Interviewer: Which surface of cofilin, the actin-binding protein, does this nanobody cover?

Designer: A short helix, where hydrophobic side chains lie among lysines, and the loops beside it. Every structure and outcome here is predicted by a model, and none is measured.

Interviewer: The target sequence is: MSSGVQPTQECLEKFQELKTGKKLTYVIYGLSEDKRSIVVLKASEDKDFDSFVAELPEKDCRWAVYDFEFTLPGGEGVRNKLCFIVWSPDDASVKNKMIFASSKEAIRRRLDGIHTEIQATDFSEITKDALFEKATRK

The starting binder, numbered sequentially rather than by an antibody scheme, is: EVQLVESGGGLVQPGRSLTLSCAASGFIFSEALMGWYRQAPGKQRELVAAIFESLTMYADSVKGRFTISRDNAKNSIYLQMNSLRPEDTALYYCAREVLEPSGSYNVWGQGTQVTVSS

Co-folded model of the target and the binder:
């Protein structure tokens, strides 16, 4: 089910910058104030995962793409995987959660190369261990 | 003032169906976010389904079995409940979401009892 909400051109440009460049670590997206568009709320080069988590609001919804860097067991070296994060906290309003959920496909289908998806409703579900577990599954 | 009147509850066997209705008055219905909540004994009230314009949302426990709908001409919402299970037993409330500067809260009806039992 689609809400008719569409991502702005900047959403796509920042994703390509993250995917093909070597500077951005993550991009955070949200609904515009009028709820008619998906917009870029932050694009960051900060590699500190805790800084990223601190950007997620307790009472509003966000999508994010995080370029997750990890080391494979057994000395296989460093890997990077693009993780799509769906942040929909329990304390967000029902209306915002409905529009957010129905808008997911509008942004998700534009983000080629996503390896892993995490859906979270509280901060305990957004951890390095959770991302590592999802990123190393098939 | 705002009134929400639920109907359609009853005692049914597992696997059967029921349709709940909620008649609303006292507000601009077509602009409202409406929903069904339920409360089983000893549990907190939980959202079952919500509808806003053409958008719907369902609790995971009822997806694929329950369908919310609205009829703006009759100022009513409905909950079609199929493949009922004993754990669906609860008092079902019709609700309207009211958004305030400090947050949102619901206006509630009195509820209609659904009991699923052999």

Where do they meet?

Designer: Around target M98, which touches binder L33 in CDR1 and A50, F52, L55 and M57 in CDR2. Each trial is compared with the parent, the best design so far.

Interviewer: The first trial is S to H at position 104, in CDR3. What happens?

Designer: The serine has no lasting contact with cofilin. The change is computed to be strongly favorable and enters the parent. Histidine hydrogen-bonds to the backbone of target D91 and rests against A92 and S93. Binder E97 also engages target S93 and V94, and binder M57 reaches target K97. The longer side chain probably anchors CDR3 to this loop.

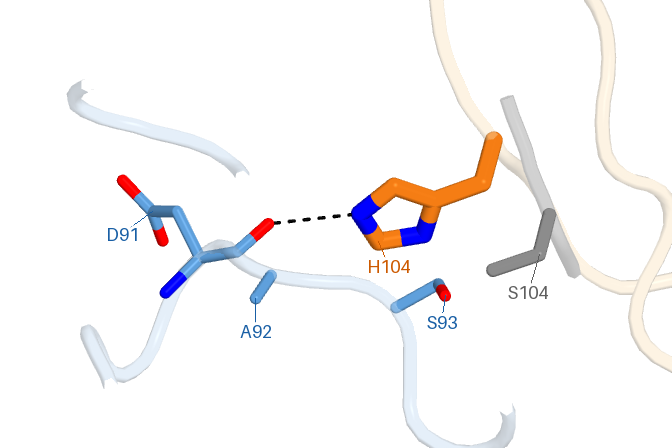
S to H at position 104, with the old side chain gray, the new one orange, and target D91, A92 and S93 blue. In every panel, a dashed line is a polar contact in that particular model; some don't hold up in repeat predictions, and the text doesn't count them.

Interviewer: What about I to L at position 51, F to D at 52 and M to Y at 57?

Designer: In the parent, I51 grazes target M98, F52 lies against target K95 and I99, and M57 against target K97 and M98. Together the changes are computed to be highly unfavorable. D52 forms a salt bridge with target K95, Y57 meets target M98 and A101, and L51 stays marginal. The charge pair may not repay the lost aromatic packing, though no change is isolated.

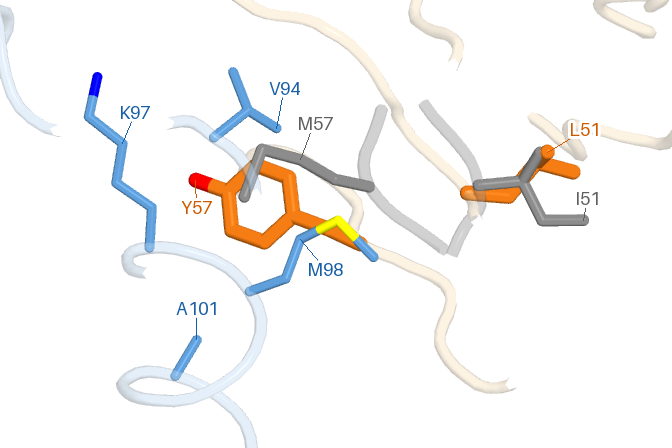
M to Y at position 57 and I to L at 51, with target V94, K97, M98 and A101.

Interviewer: And L to Y at position 33?

Designer: The leucine nestles against target V94, K95 and M98. Tyrosine is computed to be very unfavorable, and the binder cannot be placed reliably. The ring may be too bulky so close to the helix.

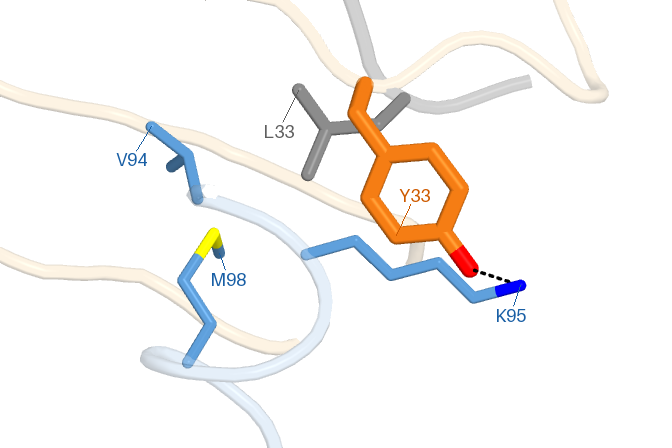
L to Y at position 33, with target V94, K95 and M98.

Interviewer: How does E to D at position 31 fare?

Designer: This CDR1 glutamate has no stable partner on cofilin. Shortening it is computed to be about neutral, so the parent stays. Aspartate finds no partner either, which likely explains the indifference.

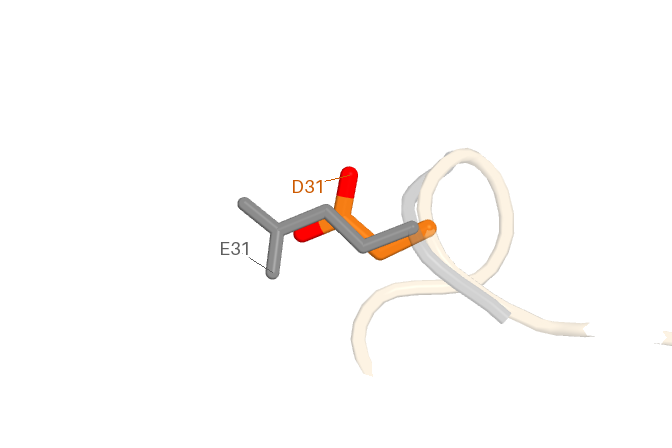
E to D at position 31, with no target residue near enough to draw.

Interviewer: Next, A to L at position 50 with M to F at 57?

Designer: A50 just brushes target V94 and M98, while M57 leans on target K97 and M98. The pair is computed to be strongly unfavorable, leaving the binding geometry uncertain. Two bulkier side chains might crowd the helix.

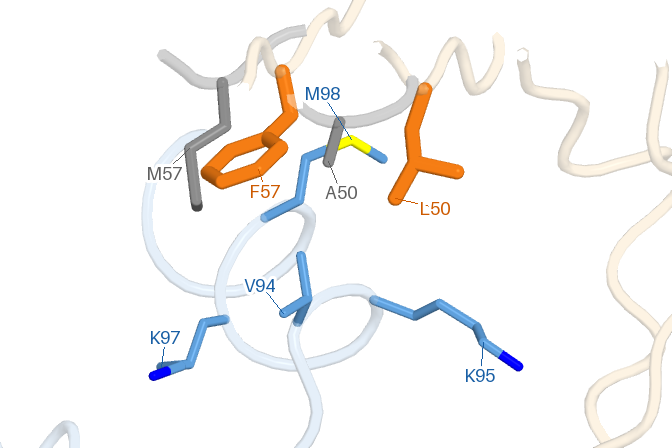
M to F at position 57 and A to L at 50, with target V94, K95, K97 and M98.

Interviewer: What of I to T at position 28 with H to S at 104?

Designer: I28, in CDR1, makes no consistent contact, whereas H104 holds target D91 through S93. This trial is computed to be heavily unfavorable. Neither new residue engages cofilin, and binder E97 loses contacts with target S93 and V94. Since this reverses the first trial, losing histidine is the likely cause.

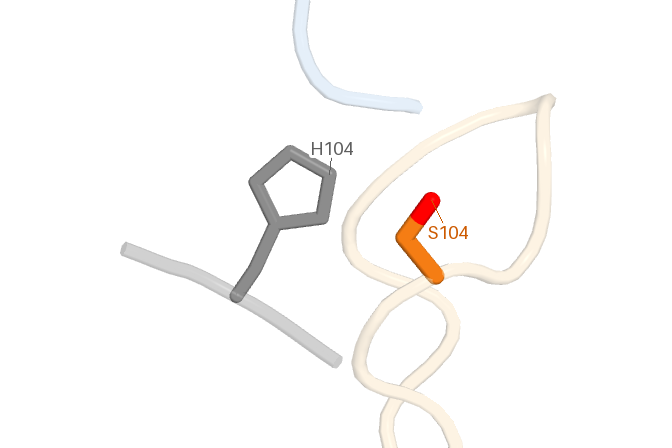
H to S at position 104, with the old binder laid onto the new pose and no target residue near enough to draw.

Interviewer: And A to V at position 50, alone?

Designer: The alanine only skims target V94 and M98. Valine is computed to be very unfavorable, with no dependable arrangement of the complex. There seems to be little room for a branched side chain.

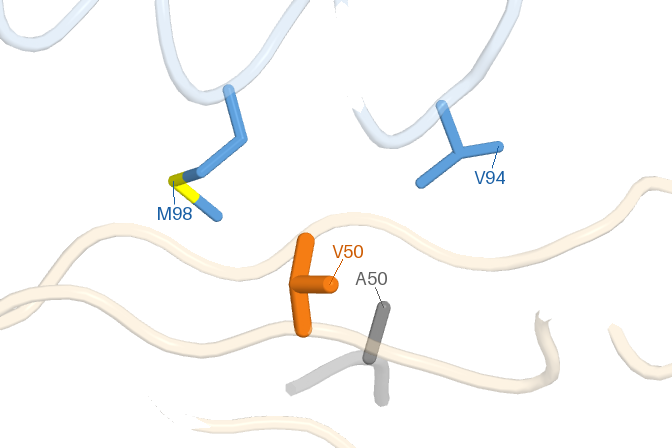
A to V at position 50, with target V94 and M98.

Interviewer: What happens with E to G at position 97 and L to D at 99, both in CDR3?

Designer: E97 touches target S93 and V94 and hydrogen-bonds to the backbone of V94 and K95. Binder L99 rests on target S93 and K95. The combination is computed to be unfavorable. G97 loses contact, while D99 takes over those backbone bonds and adds one to target S93. Binder A50 and P101 gain packing, but H104 loses its hold on target D91 and S93. An acid suits the exposed backbone amides at a helix's start, yet supplying it from position 99 may shift CDR3.

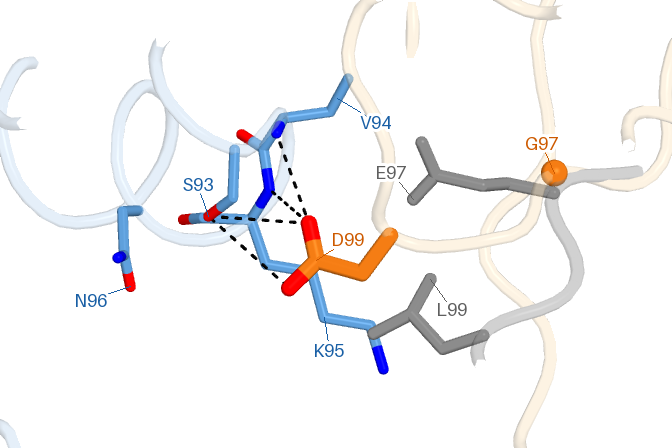
L to D at position 99 and E to G at 97, with target S93 through N96 and the old binder laid onto the new pose.

Interviewer: How about L to T at position 55 with L to F at 99?

Designer: L55 covers target M98 and I99, and binder L99 meets target S93 and K95. Replacing both is computed to be highly unfavorable. No trustworthy placement emerges, so lost hydrophobic cover at 55 and excess bulk at 99 remain guesses.

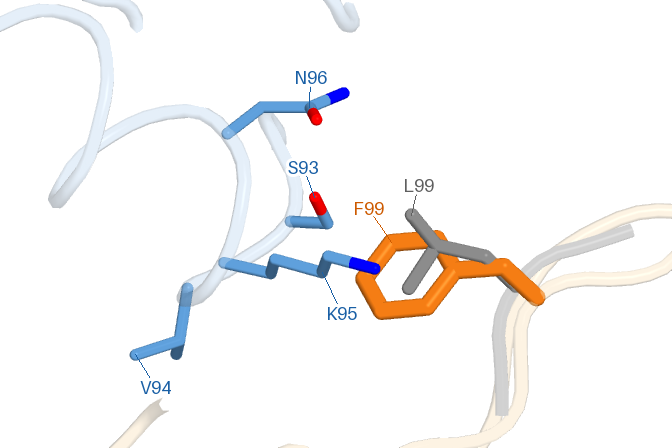
L to F at position 99, laid onto the parent's pose, with target S93 through N96.

Interviewer: And L to Y at position 55 with E to Q at 97?

Designer: The leucine sits on target M98 and I99, and the glutamate bonds to the helix's first turn. The result is computed to be strongly unfavorable, and the new contacts are unclear. Neutral glutamine may cap the helix less well, or tyrosine may fit poorly.

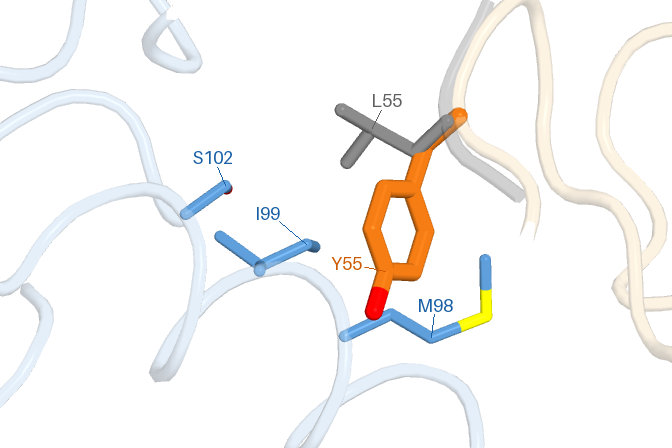
L to Y at position 55, laid onto the parent's pose, with target M98, I99 and S102.

Interviewer: What follows from T to N at position 56, E to D at 97 and H to Y at 104?

Designer: T56 lightly touches target M98, while E97 and H104 together hold target D91 through K95. This set is computed to be very unfavorable and yields no reliable complex. Aspartate may fall short of the backbone, and tyrosine may not reproduce histidine's hydrogen bond, but their effects cannot be separated.

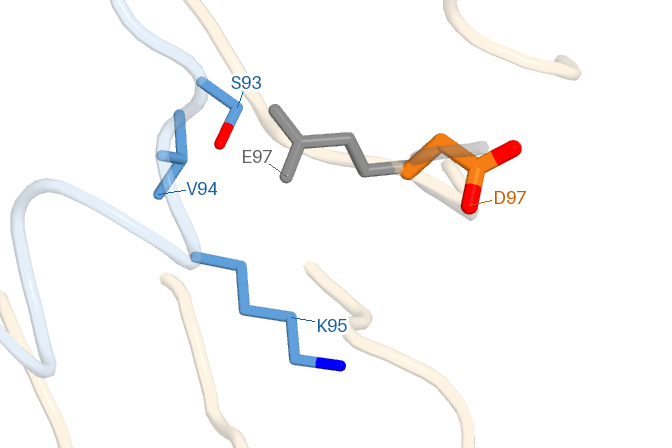
E to D at position 97, laid onto the parent's pose, with target S93, V94 and K95.

Interviewer: Then M to V at position 57, E to L at 97 and L to S at 99?

Designer: M57 contacts target K97 and M98, and the other two lie along target S93 through K95. These changes are computed to be heavily unfavorable, with the binder's position unresolved. One plausible cause is that leucine's side chain cannot accept hydrogen bonds.

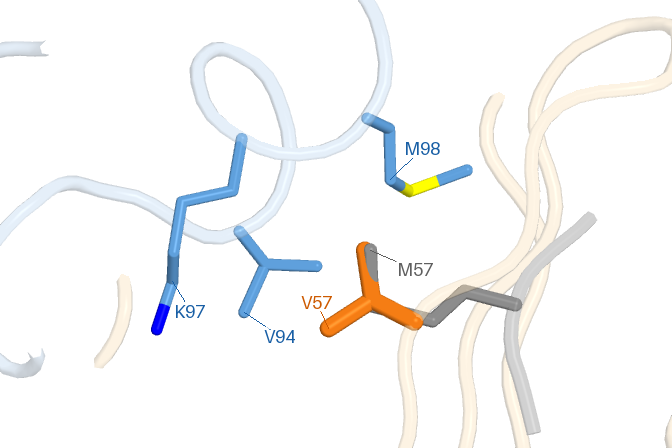
M to V at position 57, with target V94, K97 and M98.

Interviewer: What about M to Y at position 57 with L to E at 99?

Designer: Again, the methionine meets target K97 and M98, and the leucine target S93 and K95. The pair is computed to be favorable, and both changes carry forward. Y57 lies against target M98, and E99 hydrogen-bonds to target S93. Glutamate may suit this polar edge while binder E97 remains, though neither change earns sole credit. Tyrosine's acceptance here also points toward the other changes as the trouble in the second trial.

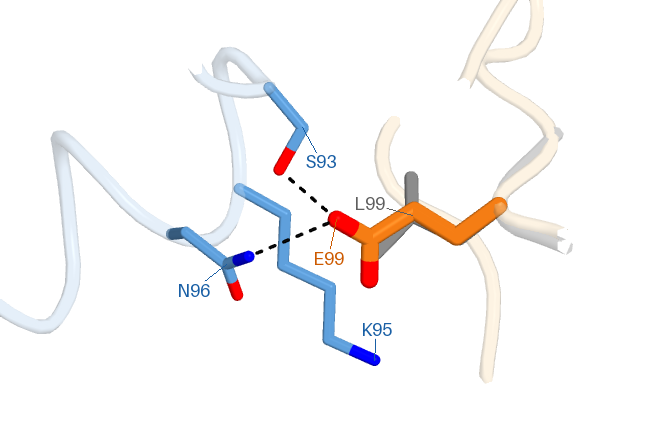
L to E at position 99, with target S93, K95 and N96.

Interviewer: And A to M at position 50?

Designer: Alanine still sits at the fringe of target V94 and M98. Methionine is computed to be strongly unfavorable and gives no credible placement. Even a flexible, unbranched chain fares poorly, suggesting that size is the limit.

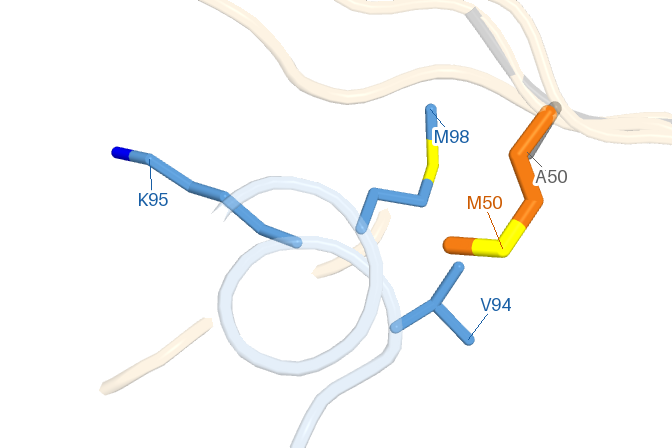
A to M at position 50, laid onto the parent's pose, with target V94, K95 and M98.

Interviewer: How does E to Y at position 97 fare?

Designer: The glutamate bonds to the backbone of target V94 and K95. On its own, this change is computed to be highly unfavorable. The complex is too uncertain to read, but a bulky ring presumably cannot replace a carboxylate at the helix tip.

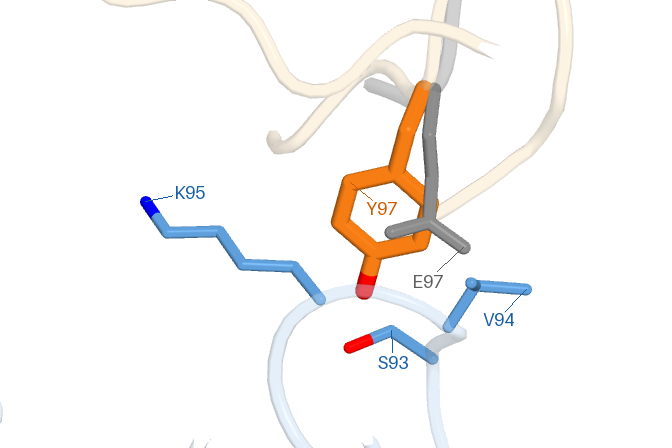
E to Y at position 97, laid onto the parent's pose, with target S93, V94 and K95.

Interviewer: What of L to T at position 33, Y to M at 57 and S to G at 102?

Designer: L33 touches target V94, K95 and M98, Y57 touches target M98, and binder S102 has no regular partner. The trio is computed to be favorable and becomes the parent. T33 keeps only target K95, M57 spans target V94, K97 and M98, and G102 makes no lasting contact. Binder E99 gains a salt bridge with target K35. A smaller residue at 33 or a more flexible CDR3 might let the binder settle, but the contributions are unresolved.

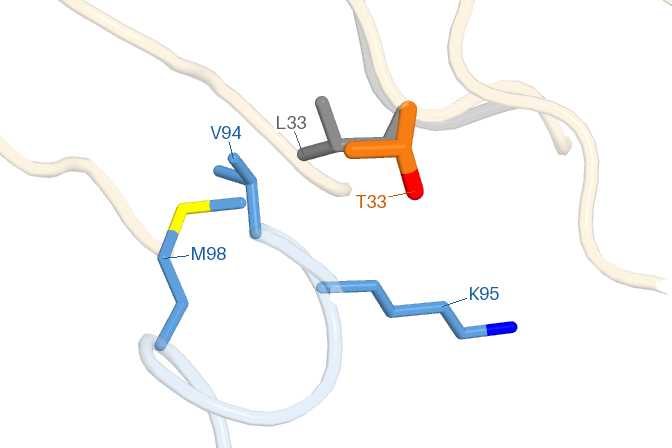
L to T at position 33, with target V94, K95 and M98.

Interviewer: Which design is best overall?

Designer: That one, which carries T33, E99, G102 and H104. It is computed to be far more favorable than the start, with a confidently predicted interface.

Its sequence is: EVQLVESGGGLVQPGRSLTLSCAASGFIFSEATMGWYRQAPGKQRELVAAIFESLTMYADSVKGRFTISRDNAKNSIYLQMNSLRPEDTALYYCAREVEEPGGHYNVWGQGTQVTVSS

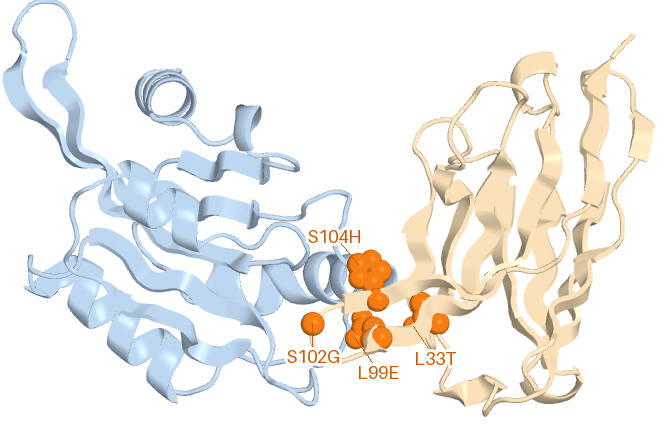
The whole final complex, with cofilin pale blue, the binder pale orange, and side chains that differ from the start as orange spheres.

Interviewer: So what does this target want from a binder?

Designer: The predictions favor a hydrophobic CDR2 face, with binder F52, L55 and M57 covering the helix around target M98, beside a polar CDR3. There, they favor histidine at 104 for the backbone of target D91, glutamate at 97 for the helix's first turn, and glutamate at 99 for target S93 and K35, although that last change is never tested alone. They favor keeping alanine at 50 and a modest side chain at 33. The things to avoid are added bulk at those two positions, replacing E97 or H104, and probably trading away the packing of F52 or L55.